# A nanobody interface with a PIG-L family deacetylase

The target, a PIG-L family deacetylase from Bacillota: MLPIPDLMEARNVLVVAPHPDDAEIAAGGTIALLAEKGAKITYAMVTDGSRGGLQPGISEAQMASIRRAEQEQAGKVLGVADIVWLGFQDTEVPQAEIVREPLISLIREIQPDFVITLDPWLPYEAHPDHRRTSMAAVEACLFAGLPMIQPEDLEHGLAPWQVTGIALALSAKPNTFIGIDSSWDKKVQALRCHKSQFPDPVWNMFYPMILAKSEEYGRRANAKTGEAFKVLTTTHLHVMPDTWQA

The starting nanobody (VHH): QVKLEESGGGLVQAGGSLRLSCAASERVFRVNNIAWFRQAPGAEREFVAVIGPNSGTTYYADSVKGRFTISRDNAKVTVYLQMNNLKREDTAVYFCAVVFYFSSNGGRIRLAYWGQGTQVTVSS

Predicted complex (target, then binder):
């Protein structure tokens, strides 16, 4: 089996997320640790989460403005250097071939050694924005290193770039467990920045669930709390029948 | 092919106002960030303003902040640039563009497609 790269050695990380809060939920502890170690963290937010409110009387534009501000604050808590918005509509993220186009250009511009995103193969994940975003990110990693793909990028000084690794968060078959005890409080603080999504009644239901899952992962990392990823290379993601076991 | 059509340019006196329009197909309009750029004779293209598919996500270049307003009308499938208190320095060809992504701190913007442009001339 091909070796997997070490996520915690990453120095330049691009995190691709469908909506505000998704990166913090999936990887907030790991993101904070990477930033503390001096890694440069850039977020690519595929949508602004404009349809994430159930309250009548708040427009999509108002919700987008609220959630953009919440995401910016959460990013500051975790040490995120920059947040980039792709501008796709919440609940209507198009098929992967459309979303990967800006992601290829962004990968070539940022030149990350690691991309973190959600696992596009998570069973029972019903939200199409999650599946389409994560699939587009994986495809973008595969294609960004190929000079015949989007050759017009070169006119803007964007040369092909091959990432060292891809970390798929919320995977049903993780291969990498990161202890996050020292960054757990930052993860919680960042999650609480999303006040529109985690008012106290919702938070009180949600927090025990994320803590329980984090304790499960923590045991695999010899820690109290943890996060889990399936870490792969682009080679693992192309004509490799054993990748599911990696 | 993505088709962006600008209109509303023309000649105006300094201190005056113009409203530019950018029309696109409904699919392009609904899923993309739309921006205005401008290019004065002999200069490089300069970012002016951008609006996301939701009207609450906007960003402006410092040179136009407070004078220009970008907006969208979903019913007309049109993005507008309202330009007030025009100065001679605002004279340029104004281009509508589809933007792949932009950063909230203004350090990053990536274009996908451009319109043909519309001339704005500000006389003294």
């Amino acid at each position: 089996m091909l070796p997997i790269p070490d996520l915690m050695e990453a120095r330049n990380v691009l995190v691709v997320a469908p909506h505000p809060d998704d990166a913090e939920i999936a990887a907030g502890g790991t993101i904070a640790l990477l930033a503390e170690k001096g890694a440069k963290i850039t977020y690519a937010m595929v949508t602004d989460g404009s349809r994430g409110g159930l309250q009548p009387g708040i427009s999509e534009a108002q919700m987008a403005s609220i959630r953009r501000a919440e995401q910016e604050q959460a990013g500051k808590v975790l040490g995120v250097a920059d947040i980039v918005w792709l501008g796709f509509q919440d609940t209507e993220v198009p098929q992967a071939e459309i979303v990967r186009e800006p992601l290829i250009s962004l990968i070539r511009e940022i030149q990350p050694d690691f991309v973190i995103t959600l696992d596009p193969w998570l069973p029972y994940e019903a939200h199409p924005d999650h599946r389409r975003t994560s699939m587009a990110a994986v495809e973008a990693c595969l294609f960004a290193g190929l000079p015949m793909i989007q050759p017009e990028d070169l006119e803007h000084g964007l040369a092909p770039w091959q990432v060292t690794g891809i970390a798929l968060a919320l995977s049903a078959k993780p291969n990498t467990f990161i202890g996050i005890d020292s960054s757990w409080d930052k993860k919680v603080q960042a999650l609480r920045c999303h006040k529109s999504q985690f008012p106290d009644p919702v938070w009180n239901m949600f927090y025990p669930m994320i803590l329980a899952k984090s304790e499960e992962y923590g045991r695999r990392a010899n820690a109290k709390t943890g996060e889990a990823f399936k870490v792969l290379t682009t080679t693992h993601l192309h004509v490799m029948p054993d990748t599911w076991q990696a | 092919q993505v088709k962006l059509e600008e209109s509303g340019g023309g000649l105006v006196q300094a201190g005056g106002s113009l409203r530019l329009s950018c029309a696109a197909s409904e699919r392009v309009f609904r899923v993309n960030n739309i921006a205005w750029f401008r290019q004065a004779p002999g200069a490089e293209r300069e970012f002016v303003a951008v609006i996301g598919p939701n009207s609450g996500t906007t960003y402006y270049a410092d040179s136009v902040k407070g004078r220009f307003t970008i907006s969208r009308d979903n019913a007309k499938v049109t993005v507008y640039l309202q330009m007030n208190n025009l100065k001679r320095e605002d004279t340029a060809v104004y281009f509508c563009a589809v933007v792949f992504y932009f950063s909230s701190n203004g350090g990053r913007i990536r274009l996908a497609y451009w319109g043909q442009g519309t001339q704005v001339t500000v006389s003294s």

The site centred on a target strand, D82 to W85, and the loop that followed it, L86 to Q89. Helices flanked this stretch, presenting E60, A61, R68 and E72 in one region and E101 to E109 in another. The nanobody's CDR3 paired with the strand through backbone hydrogen bonds, while CDR1 and CDR2 met the loop. Residues are numbered sequentially along each chain, not by an antibody scheme.

All structures and binding effects described here were computed, and none was measured. Each trial was compared with the working design, the best one up to that point.

## CDR2 beside the target's loop and helix

Trial 1 made G56I in CDR2, and predicted recognition of the target was about the same. The glycine had only grazed target A61, whereas isoleucine rested against both E60 and A61. The added contact brought no clear benefit, and the starting sequence remained the working design.

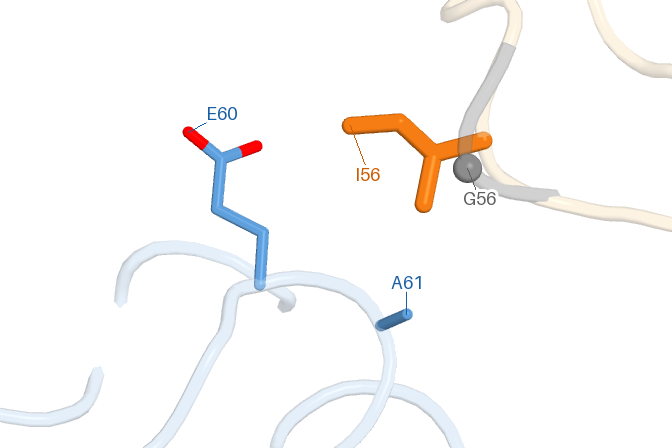
G56I near target E60 and A61, with the old binder overlaid on the new pose, the old side chain gray, the new one orange and target residues blue. These views use one predicted model apiece and draw its polar contacts as dashes; a bond that most other predictions lack is treated as absent in the text.

Trial 2 examined P53R/G56V/T57S, and the result was a gain in predicted binding. Binder P53 had leaned on target G87. Arginine kept that contact, reached F88, and hydrogen-bonded to the backbones of L86 and G87, while binder N54 gained its own backbone bond to G87. Binder V56 settled against target E60 and A61, and S57 kept the threonine's hydrogen bond to target D48.

Proline restricts the backbone and lacks an amide hydrogen, so replacing it may have let CDR2 fit the target loop more closely, although no mutation was isolated. All three were carried forward.

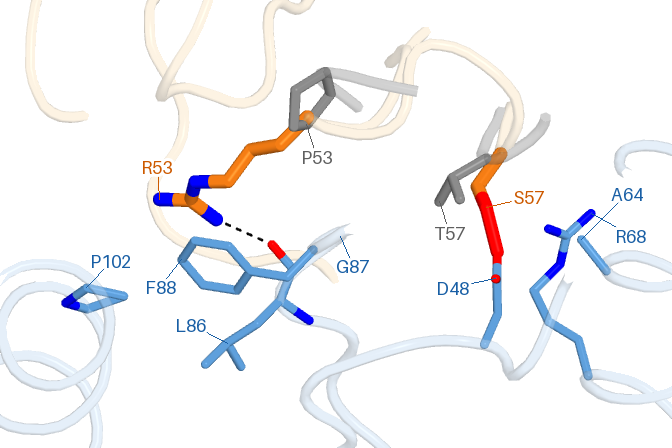
P53R and T57S near target D48, L86, G87 and F88, with the old binder overlaid on the new pose.

## CDR3 across the strand and neighbouring helices

In trial 3, T58K/F100L/Y101R/R108K was predicted to bind far more weakly than the working design. Binder Y101 had nestled among target V84, L86, P102, S105 and L106, hydrogen-bonding to E109 and the S105 backbone. Arginine formed a salt bridge with E109 but retained only the packing against V84.

The other positions also loosened. Binder L100 gave up the phenylalanine's close fit against the helix, K108 lost the arginine's salt bridges to target D82 and E109, and K58 in CDR2 lost a backbone hydrogen bond to target R68. Removing an aromatic ring from a largely hydrophobic patch was a plausible cost, but the damage could not be apportioned. The set was discarded.

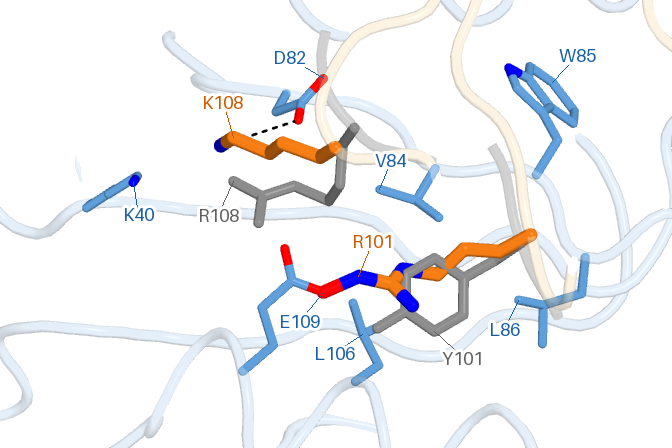
Y101R and R108K with target D82, V84, L86, L106 and E109.

Trial 4, N105Y/R108W/A112Y in CDR3, left the modelled stability of the complex essentially unchanged. Binder N105 had merely brushed target D82, while tyrosine lay against E72 and A81 to I83 and added hydrogen bonds. Binder W108 traded the salt bridges for a hydrogen bond to target D82 and contact with V84. Binder Y112 bonded to target S105 and D153 and pressed against H156, which alanine had scarcely reached.

Meanwhile, binder R110 switched its salt bridge from target D153 to E109. Gains and losses may have cancelled, and none of these mutations was kept.

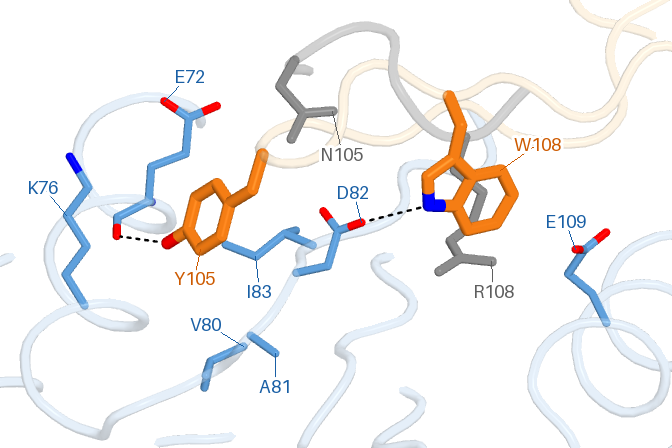
R108W and N105Y with target E72, A81, D82, I83 and E109.

## The CDR2 tip and the contact with target W85

With N54S/V56N/F102Y in trial 5, predicted recognition was intact but no better. Binder S54 kept the backbone bond to target G87 and added hydrogen bonds to D48 and Q89. Binder N56 preserved the valine's packing while bonding to target S50, E60 and Q89, and Y102 met target W85 as phenylalanine had. New hydrogen bonds must repay the cost of stripping water from polar groups, which may explain the lack of gain. The working design stayed as it was.

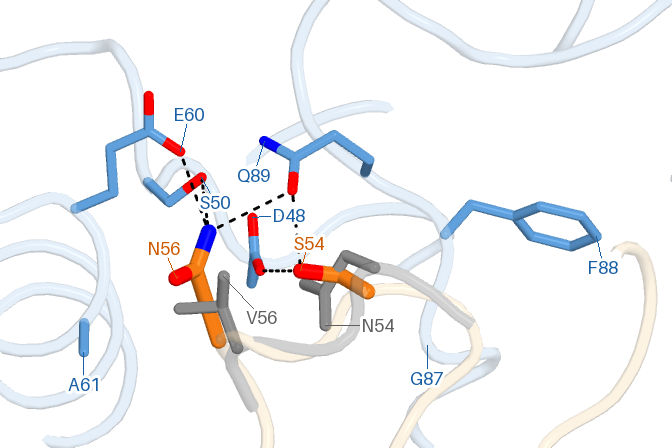
V56N and N54S with target D48, S50, E60, G87 and Q89.

Trial 6 tested N54R/V56W/F102L, and computed binding showed a large loss. Binder R54 still touched target Q89 but lost the backbone bond to G87, and W56 made only glancing contact where valine had fitted against target E60 and A61. Binder L102 remained paired with target W85, although neighbouring Y101 lost its hydrogen bond to target E109. The CDR2 tip may have been unable to seat such bulky residues, but the missing ring at position 102 could also have mattered. The variant was dropped.

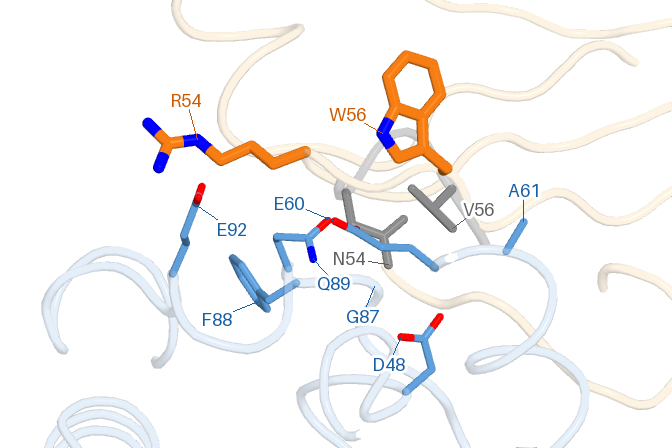
N54R and V56W with target E60, A61, G87 and Q89.

## CDR3 on either side of the strand pairing

In trial 7, F100R was expected to bind about as tightly as the working design. The phenylalanine had lain against target E101, P102 and S105. Arginine stayed against P102, hydrogen-bonded to S105 and formed salt bridges with target E101 and E152, while binder R110 lost its bridge to target D153. This acidic edge apparently accepted charge pairing in place of aromatic packing. F100 was retained.

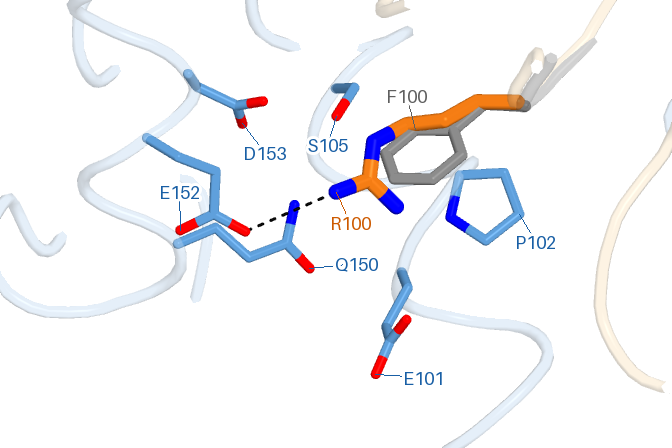
F100R with target E101, P102, S105 and E152.

Trial 8, S104T, was predicted to stabilize the complex. Both side chains hydrogen-bonded to target E72, and the new contacts appeared next door, where binder S103 bonded to target D82 and the I83 backbone. Threonine branches at its beta carbon and favors an extended backbone, so it may have aligned this stretch with the target strand while preserving the hydroxyl. S104T joined the working design.

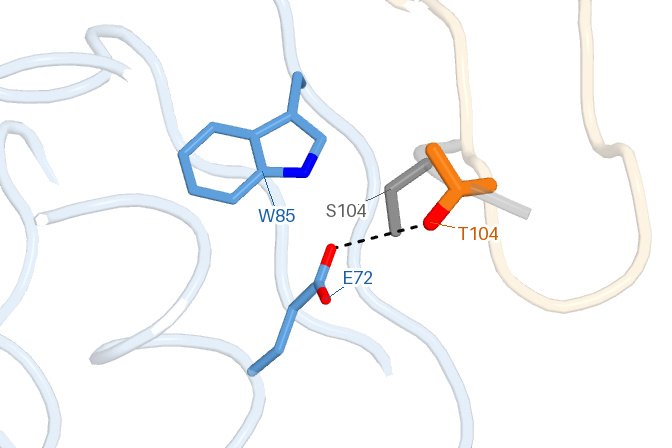
S104T with target E72 and W85.

In trial 9, the N105T variant had better predicted recognition of the target. The asparagine had only skimmed target A81 and D82. Threonine fitted against E72 and I83 and hydrogen-bonded to D82 and the I83 backbone. Binder T104 gained backbone pairing with target I83, though binder S103 lost its bond there, and Y101 gained bonds to the backbone of target S105 and L106. A compact hydroxyl-bearing residue seemed to seat the whole segment better, and N105T was carried forward.

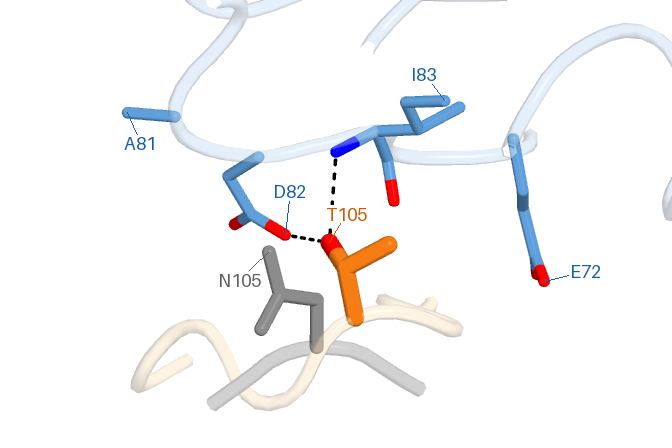
N105T with target E72, A81, D82 and I83.

## CDR1 and CDR2 at target L86 to Q89

Trial 10 examined N54S alone, and the result was a loss in predicted binding. Serine preserved the backbone bond to target G87 and added a hydrogen bond to Q89. Farther away, binder Y101 and R110 lost bonds to the backbones of target L106 and G157, respectively. The local contacts did not explain the loss. In trial 5, the accompanying mutations or the different CDR3 may have masked this cost. N54 stayed.

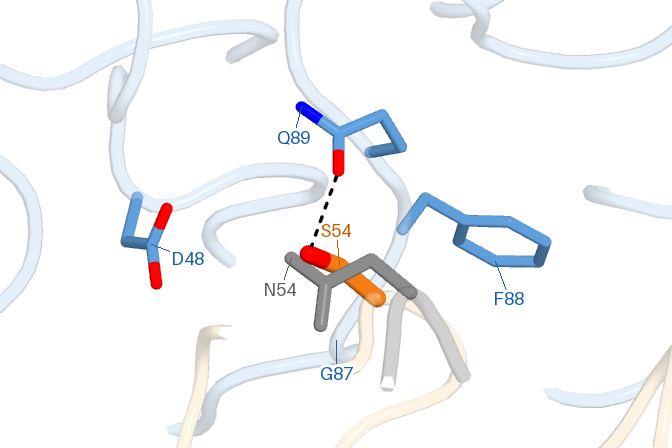
N54S with target D48, G87, F88 and Q89.

In trial 11, N33T in CDR1 was predicted to bind much more weakly than the working design. Either residue could hydrogen-bond to the backbone of target L86, yet with threonine, binder Y101 lost its hold on target P102 and S105. Perhaps making the same bond with a shorter, branched side chain displaced CDR3. The asparagine was kept.

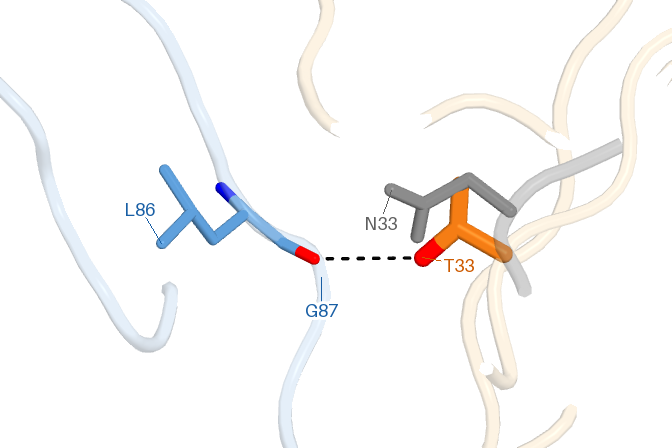
N33T with target L86 and G87.

Trial 12, G52S/R53M/F102L, strongly destabilized the modelled complex. Binder S52 sat as loosely by target G87 as glycine had. Methionine at 53 still touched target F88 but lost the hydrogen bonds to L86 and G87, and the backbone bonds from binder N54 and T58 also disappeared. Binder L102 kept its backbone pairing with target W85 but no longer packed against it. Weaker anchoring of either CDR could have been responsible, and the set was discarded.

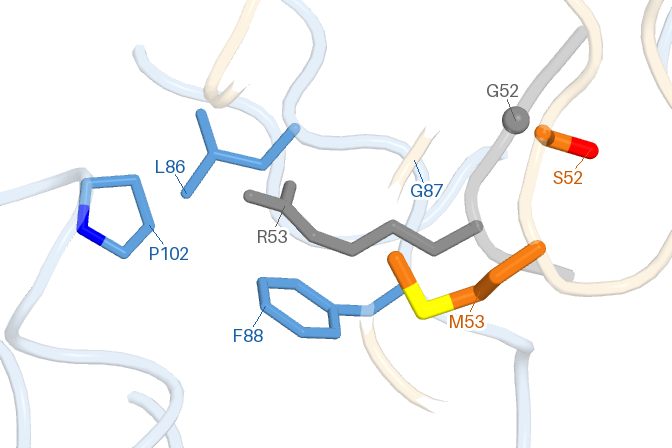
R53M and G52S with target L86, G87 and F88.

## Around the target strand and R68

With G107F in trial 13, predicted recognition was far poorer. This CDR3 glycine had lain just within reach of target D82, and phenylalanine found no lasting contact at all. Although binder R108 gained a salt bridge to D82, binder S103 and T104 lost hydrogen bonds to target D82 and W85, respectively. Glycine permits backbone shapes that other residues resist, so it may have helped the loop turn. It stayed in the working design.

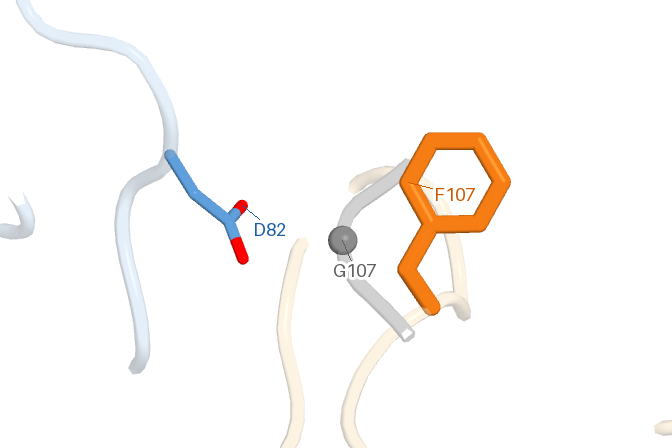
G107F with target D82.

Trial 14 tested V56G/F100Y/F102Y/T104S, and computed binding fell sharply. Both tyrosines preserved the phenylalanines' contacts, and Y100 added a hydrogen bond to target E101. However, binder G56 gave up the packing against target E60 and A61, and nearby N54 lost its bond to target G87. Binder S104 still reached target E72 but lost the contacts with W85 and the pairing with I83. The contacts pointed toward the two reversions as the cause, without proving it. Nothing was carried forward.

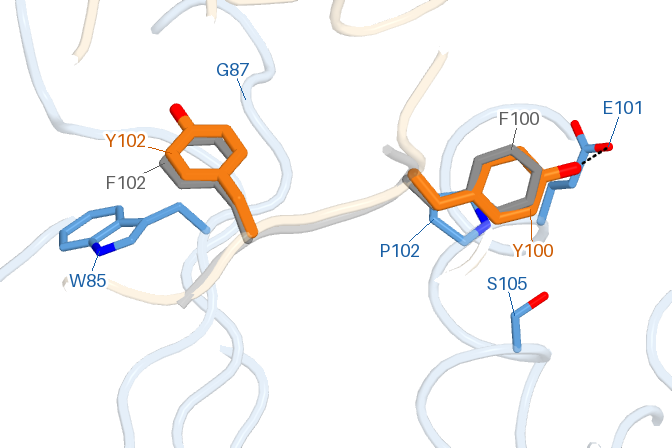
F100Y and F102Y with target W85, G87, E101, P102 and S105.

In trial 15, S103D was expected to bind far less tightly than the working design. This CDR3 serine had hydrogen-bonded to target D82, whereas aspartate only hovered by I83 to W85. Binder T104 lost its backbone pairing, and Y101 its bonds to the target helix backbone. Repulsion between the new carboxylate and D82 probably disturbed the segment, and S103 was retained.

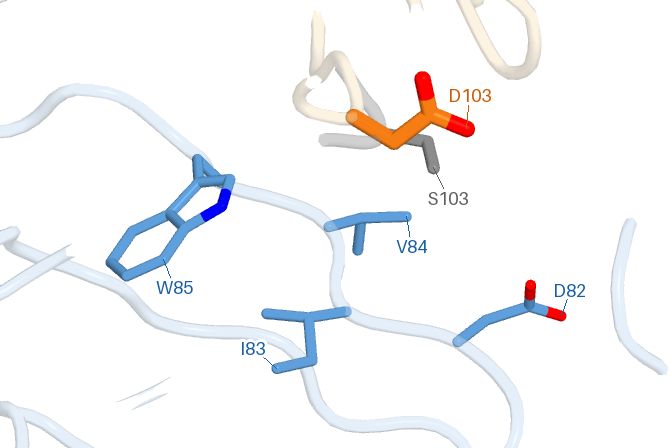
S103D with target D82, I83, V84 and W85.

Trial 16, Y59F in CDR2, was predicted to destabilize the complex greatly. Phenylalanine lay more closely against target R68 than tyrosine had, but binder V56 lost contact with target E60, and T104 lost its pairing with target I83 and its packing against W85. The tyrosine hydroxyl had no evident partner on the target, so the direct contacts did not explain a loss this large. Y59 stayed.

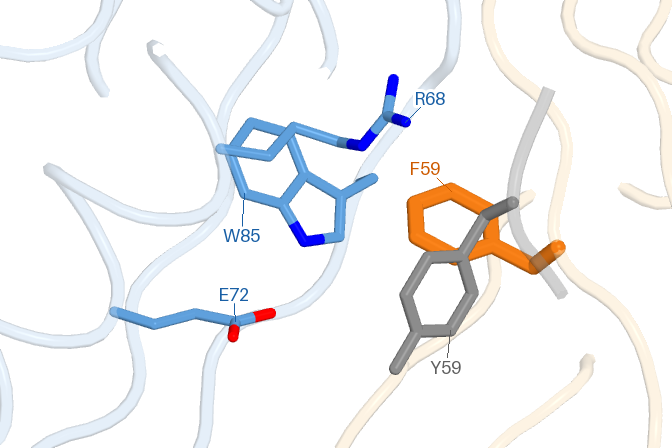
Y59F with target R68, E72 and W85.

In trial 17, the V31T/G52A/F100Y/F102Y variant showed better predicted recognition. Binder A52 rested against target G87, which glycine had hardly reached, although R53 lost its backbone bond there. Binder Y100 kept the packing against target E101 and P102 and added a hydrogen bond to E101, while Y102 held target W85 as before. Position 31 in CDR1 made no persistent target contact with either residue.

The alanine's methyl group and the Y100 hydroxyl were plausible contributors, but neither was tested alone. The result also strengthened the suspicion that the reversions had caused the loss in trial 14. All four mutations were kept.

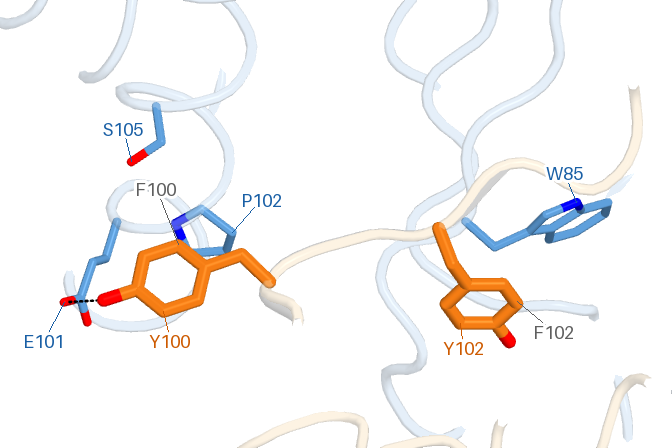
F100Y and F102Y with target W85, E101, P102 and S105.

## The interface as a whole

The best design overall was: QVKLEESGGGLVQAGGSLRLSCAASERVFRTNNIAWFRQAPGAEREFVAVIARNSVSTYYADSVKGRFTISRDNAKVTVYLQMNNLKREDTAVYFCAVVYYYSTTGGRIRLAYWGQGTQVTVSS

It carried V31T/G52A/P53R/G56V/T57S/F100Y/F102Y/S104T/N105T. Its predicted binding was far better than that of the starting nanobody, and its interface was modelled with confidence.

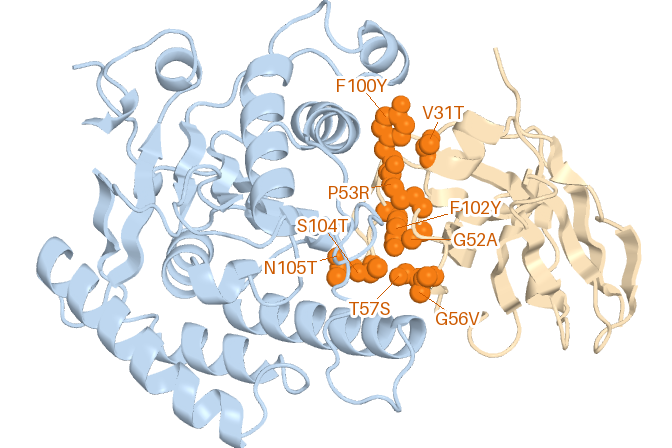
The final complex, with the target pale blue, the binder pale orange and side chains that differ from the start as orange spheres.

In CDR3, the predictions favored close pairing with the target strand, supported by aromatic residues: binder Y101 in the patch around target V84, L86 and L106, and a ring at 102 against target W85. Position 100 was more permissive, accepting phenylalanine, tyrosine or arginine. Small hydroxyl-bearing residues at binder 103 to 105 suited target E72 and D82, and the threonines at 104 and 105 were the only gains traced to single mutations.

In CDR1 and CDR2, the predictions favored binder N33, R53 and N54 along the target loop, with a small residue at 52, a medium-sized one at 56, a hydroxyl at 57 for target D48, and tyrosine at 59. They argued against an acid at binder 103, a bulky replacement for G107 and, from combined mutations only, removing the rings at 101 and 102 or crowding the CDR2 tip. Even the conservative-looking N33T, N54S and Y59F were changes to avoid, since each preserved its local contact while predicted binding fell.